Researcher: The target is an mRNA interferase from Cyanophyceae, with this sequence: MAEITRGEIWLADLNPVRGHEQAGKRPCLVISADLFNQGASGLVVVLPVTSKDKGIPFHIKVEPPEGGVKMPSFIKCEDVRSISVERLEKRWGTVSSETLALVEDRLRILMGL

The starting minibinder is: QLFQVPGPWTEETDRRFDAHVDGIGENVVVNAAARGFSEEEVALMYNEFLETFAEIREKLKAQ

This is the structural model for those sequences.
């Protein structure tokens, strides 16, 4: 099917785990390497994207048209998730290299790299 | 994967999850401070991380 590339934002089904009100589909940023995304595990590593602006340094802002987001959006770098590639439904677009560098820096903070 | 634990949730699973959270929390505090984030910003980052991983723990336990 379509190739899944690091730096892409995809609409994904992040259910079945839910807060009692939030079990819907959400945009997420693919952060796993291209080779891993195509690997036998059938998994990708993603960060959820939210419209909620908390002003937290872990949350990286992306504005339309970047990444195909439809409104000012925030990448939650602390909320690292591993999901089935089958949960990725629609590619929205790709974030800039500048945005990806900020995300990578936050992940290094989180991971101690 | 890094923060996912397949299989049944046991007391050992709980301990391992706590150890991961502790290690990541130390990374957040040390590395954010080293990058020049203020104490208030570091606290916001740390608290959001803790809330996120508490939600992950509950999701994994409910499987």
């Amino acid at each position: 099917m379509a190739e899944i590339t690091r730096g892409e934002i995809w609409l994904a089904d992040l259910n079945p785990v839910r807060g009692h009100e939030q079990a819907g589909k959400r945009p997420c940023l693919v952060i796993s390497a291209d080779l891993f995304n195509q690997g036998a595990s059938g998994l990708v590593v993603v960060l959820p994207v939210t419209s909620k602006d908390k002003g937290i340094p872990f949350h990286i802002k992306v504005e339309p048209p970047e990444g195909g987001v439809k409104m000012p959006s925030f990448i939650k770098c602390e909320d690292v998730r591993s999901i089935s590639v089958e949960r990725l439904e629609k590619r929205w677009g790709t974030v800039s290299s500048e945005t990806l560098a900020l995300v990578e820096d936050r992940l290094r903070i989180l991971m101690g790299l | 994967q890094l923060f996912q634990v397949p299989g049944p949730w046991t007391e050992e699973t709980d301990r391992r999850f706590d150890a991961h959270v502790d290690g990541i929390g130390e990374n957040v505090v040390v590395n954010a401070a080293a990058r020049g984030f203020s104490e208030e910003e570091v606290a916001l980052m740390y608290n959001e991380f803790l809330e996120t991983f508490a939600e992950i723990r509950e999701k994994l336990k409910a499987q």

Modeller: All structures and binding effects here are computed predictions, not experimental findings.

Researcher: How does the binder change F53M affect the thermodynamic favourability of binding?

Modeller: It is predicted to be about the same. F53, in the binder's second helix, only grazes target E78, and methionine makes no lasting contact, so there seems little to lose. The starting design remains the baseline.

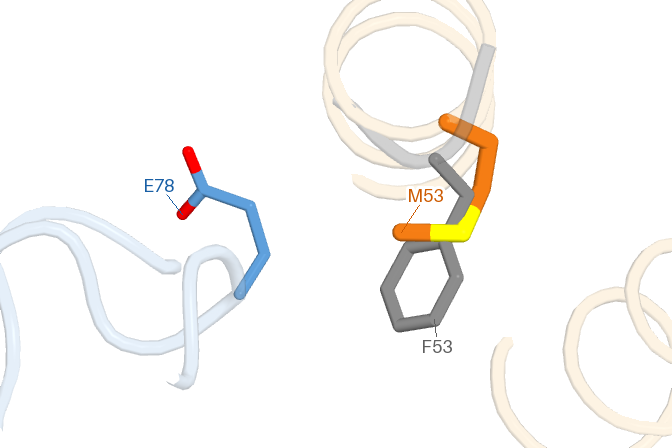
F53M near target E78, with the old side chain gray, the new one orange and target residues blue. Dashes in these pictures mark polar contacts in a single prediction; the discussion ignores those that don't recur across predictions.

Researcher: Good or bad for binding: Q4E+F37D+F53Y?

Modeller: Bad, by prediction, so the baseline stays. Binder loop residue F37 rests on target P57, while Q4 and F53 merely brush target S82 and E78, respectively. The variant has no reliable placement on the target. Charged aspartate may be a poor partner for a proline ring, but the step does not separate the changes.

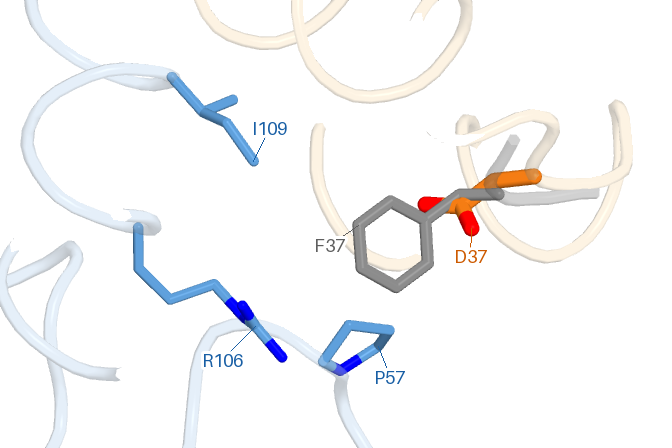
F37D overlaid on the baseline pose, with target P57, R106 and I109.

Researcher: Does the M45V variant outperform the baseline at binding?

Modeller: No, it is predicted to underperform. From the second helix, binder M45 reaches a hydrophobic patch of target P57, F58 and I109. The bound arrangement with valine is uncertain, but its short, branched side chain probably cannot span that patch. M45 stays.

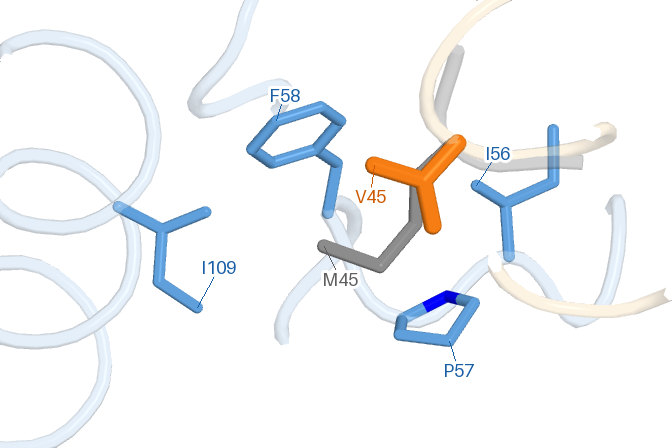
M45V overlaid on the baseline pose, with target I56, P57, F58 and I109.

Researcher: With F37L+M45W+K59F, does the binder become less sticky toward the target?

Modeller: Yes, less sticky in the prediction, and nothing is kept. Binder F37 and M45 both lie against target P57, and binder K59 sits near target R81. Tryptophan may be too bulky for methionine's place, though with combined changes and no dependable complex, the cause stays open.

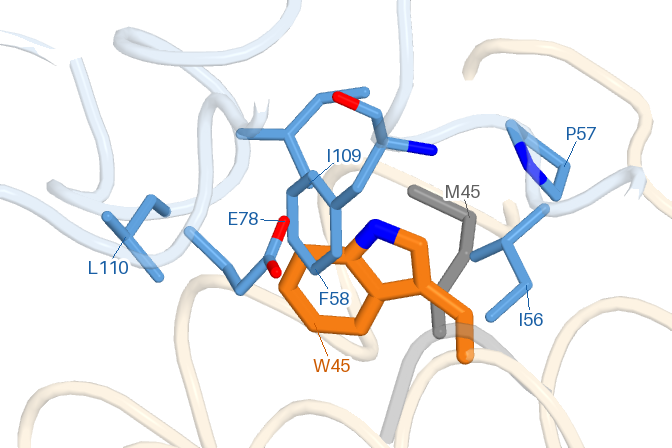
M45W overlaid on the baseline pose, with target residues including P57, F58 and I109.

Researcher: True or false: R35D would cost the binder some of its binding.

Modeller: True, the model predicts a loss. R35, in the binder's first helix, forms a salt bridge with target D105 and leans on target I109. The variant's position is unclear, but aspartate would put a negative charge near another and offer less surface for packing, which plausibly explains it. R35 stays.

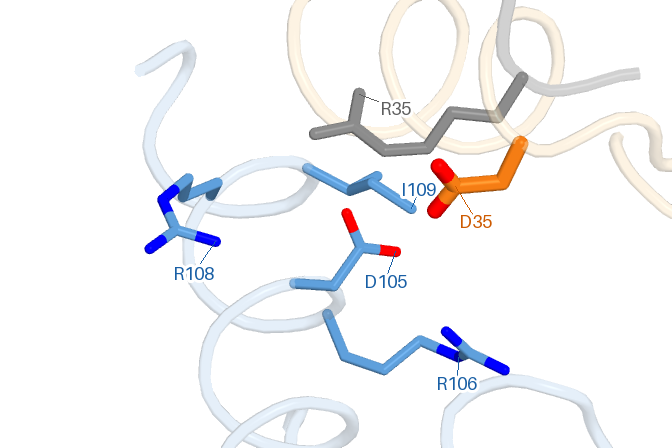
R35D overlaid on the baseline pose, with target D105, R106, R108 and I109.

Researcher: What does K59E do to the thermodynamic favourability of binding?

Modeller: It is predicted to go up. K59, late in the binder's second helix, holds a positive charge close to positive target R81. Glutamate forms a salt bridge with that arginine and also lies against target P16. Turning repulsion into attraction is the likely reason, and K59E joins the baseline.

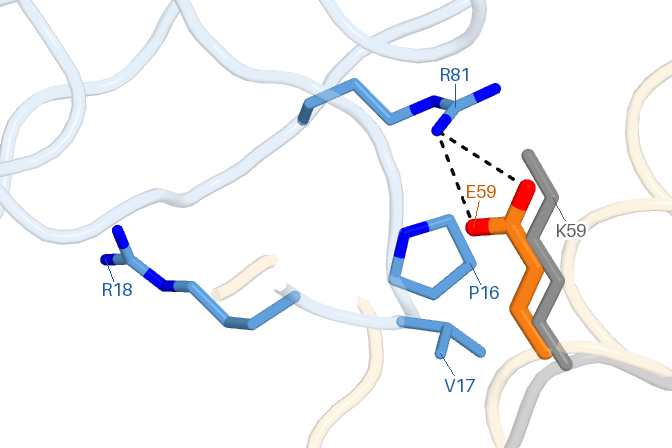
K59E with target P16, V17, R18 and R81.

Researcher: Is M45L good or bad for binding?

Modeller: Very bad, as modelled, and it is dropped. Methionine's fit against target P57, F58 and I109 gives way to an uncertain complex. Leucine is hydrophobic and similar in size, so together with the valine result, this suggests the patch needs methionine's flexible, unbranched shape.

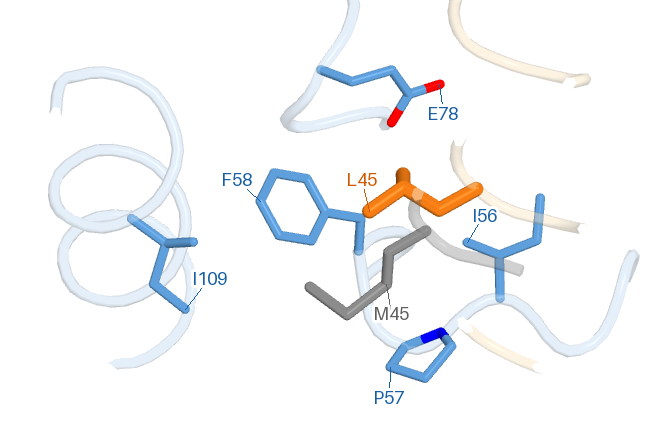
M45L with target I56, P57, F58, E78 and I109.

Researcher: Does N31S bind better than the baseline?

Modeller: No, it is expected to underperform. N31, in the binder's first helix, hydrogen-bonds to the backbone of target I109. Serine still touches that residue but loses the bond, probably because it is too short to reach. N31 stays.

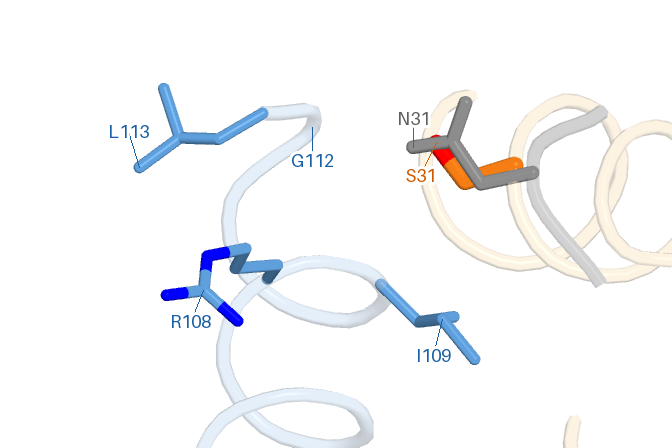
N31S with target R108, I109, G112 and L113.

Researcher: Does R35K+L44F+T52W make the binder less sticky?

Modeller: Yes, far less sticky by prediction, so the baseline holds. Binder R35 pairs with target D105, L44 skims target G55 and I56, and T52 sits against target E78 and D79. The variant cannot be placed reliably. Lysine keeps the charge but may lack arginine's geometry, and the aromatic rings may crowd the interface; neither effect is isolated.

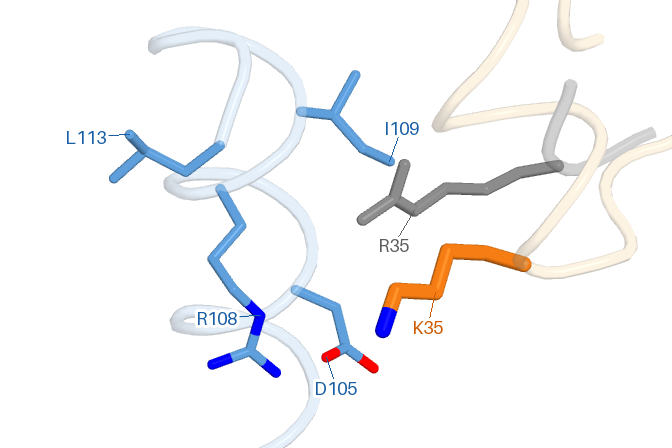
R35K with target D105, R108, I109 and L113.

Researcher: True or false: A32Q+R35L+I56Y would cost some binding.

Modeller: True, the predicted loss is large, and the changes are discarded. Binder A32 and I56 only brush target I109 and D79, respectively, and the new contacts are uncertain. Leucine cannot replace binder R35's salt bridge to target D105, though the larger side chains at 32 and 56 could also contribute.

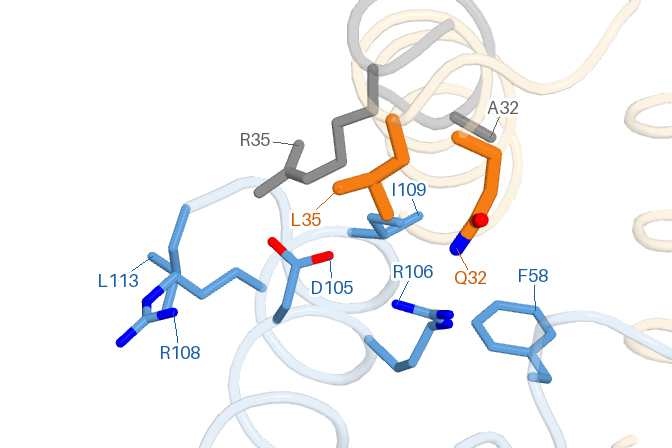
R35L and A32Q overlaid on the baseline pose, with target residues including F58, D105 and I109.

Researcher: How is the favourability of binding affected by L44M+M45W+E51W?

Modeller: It drops sharply in the prediction, leaving the baseline as it is. Binder L44 and E51 make only glancing contacts, the latter with target K54, whereas M45 covers the hydrophobic patch. No trustworthy complex emerges. The result agrees with the other M45 replacements but cannot be pinned on that change alone.

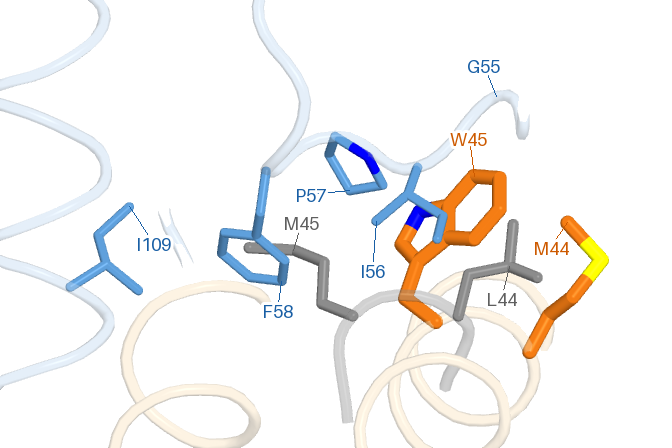
M45W and L44M with target G55, I56, P57, F58 and I109.

Researcher: Good or bad for binding: the binder change I56Q?

Modeller: Good, according to the model. This second-helix isoleucine hardly reaches target D79. Glutamine hydrogen-bonds to target D79 and to the backbone of target V80, so its amide appears to suit this polar spot better than a hydrocarbon does. The baseline now carries I56Q+K59E.

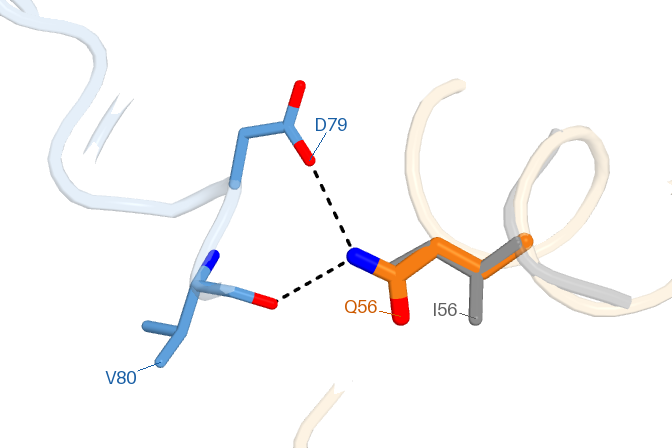
Binder I56Q with target D79 and V80.

Researcher: Does G23A+A32G+F53M outperform the baseline?

Modeller: No, they are predicted to perform alike. Binder position 23 still has no stable contact, while 32 and 53 still graze target I109 and E78, respectively. Elsewhere, binder F49 gains packing with target L110, while R35 loses its packing with target D105 and M45 with target I109. These shifts may offset each other, and nothing is carried forward.

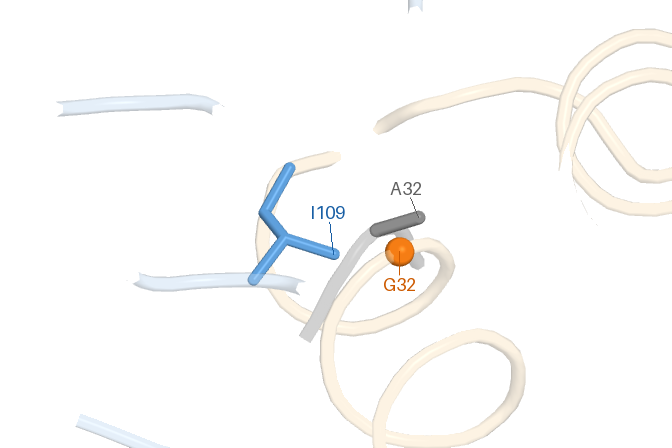
A32G with target I109.

Researcher: With Q1M+I24L+V28I, is the binder less sticky?

Modeller: No, it is modelled as about equally sticky, so the baseline stands. In the binder's first helix, L24 still meets target L110, and I28 still meets target F58 and L110, suggesting that similar hydrophobic side chains are tolerated. Binder residue 1 stays peripheral. Binder N27 and F49 gain contact with target L110 and R35 loses packing with target D105, to no evident net effect.

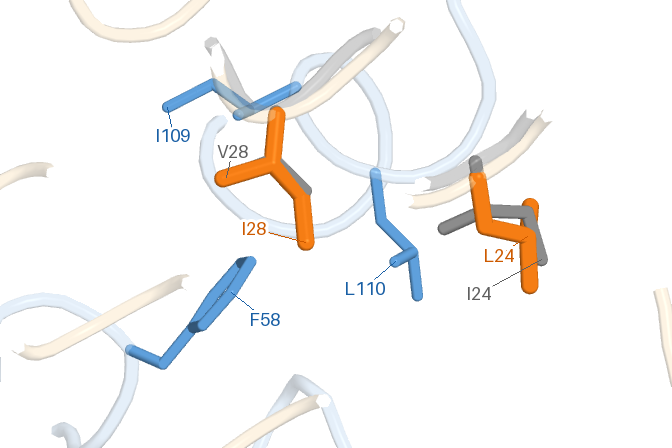
V28I and I24L with target F58, I109 and L110.

Researcher: True or false: I24L+N31V+T52Y would weaken binding.

Modeller: True, and by a wide margin in the prediction, so none is kept. The variant has no dependable bound structure. Valine cannot make binder N31's side-chain hydrogen bond to target I109, and tyrosine may not fit where T52 meets target E78 and D79. I24L is tolerated in the previous combination, which points toward the other changes without separating them.

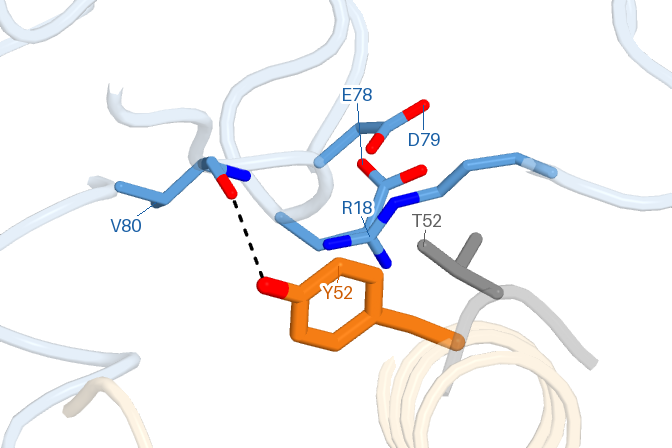
T52Y with target R18, E78, D79 and V80.

Researcher: How does I24L+F49W+F53M affect the favourability of binding?

Modeller: It is computed to go up, and all three changes enter the baseline. F49, in the binder's second helix, only skims target F58, E78 and L110, whereas W49 settles against L110. Binder L24 keeps its contact with target L110, M53 still grazes target E78, and R35 loses packing with target D105. The larger ring is a plausible explanation, since the other changes appear in neutral variants, but no step isolates F49W.

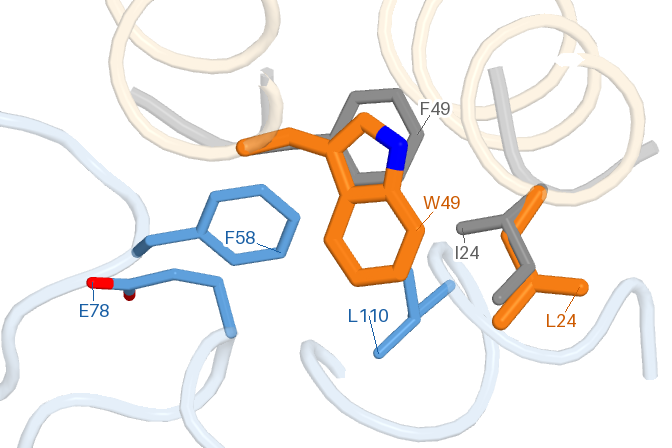
F49W and I24L with target F58, E78 and L110.

Researcher: Which design is best overall?

Modeller: The one carrying I24L+F49W+F53M+I56Q+K59E, which is predicted to bind far better than the start and has a confidently modelled interface. Its sequence is: QLFQVPGPWTEETDRRFDAHVDGLGENVVVNAAARGFSEEEVALMYNEWLETMAEQREELKAQ

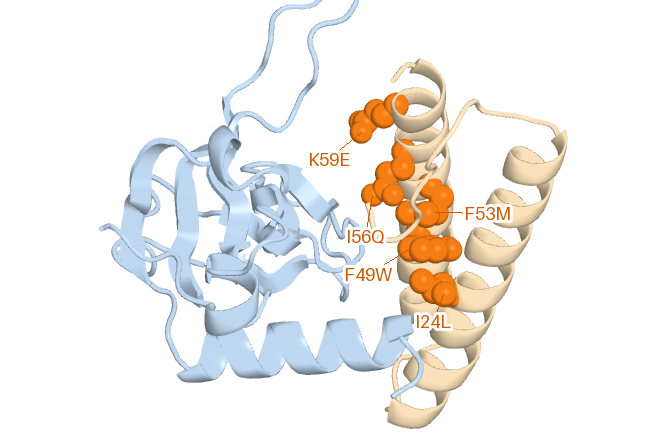
The final complex, with the target pale blue, the binder pale orange and side chains that differ from the start as orange spheres.

Researcher: What does this target want from a binder?

Modeller: The predictions favour a hydrophobic centre over target P57, F58, I109 and L110. The binder supplies it with flexible methionine at 45, aliphatic side chains at 24 and 28, and, in the best design, aromatic F37 and W49.

Around that centre, they favour matched polar partners: binder N31 for the backbone of target I109, R35 for target D105, Q56 for target D79 and the V80 backbone, and E59 for target R81. Binder E48 and E51 also pair with target K54, though neither is varied alone.

They argue against branched replacements for binder M45, a shorter side chain at 31, a negative charge at 35 and a positive one at 59. Large aromatics at 45 or 52 also look unfavourable, although that evidence comes only from combined changes.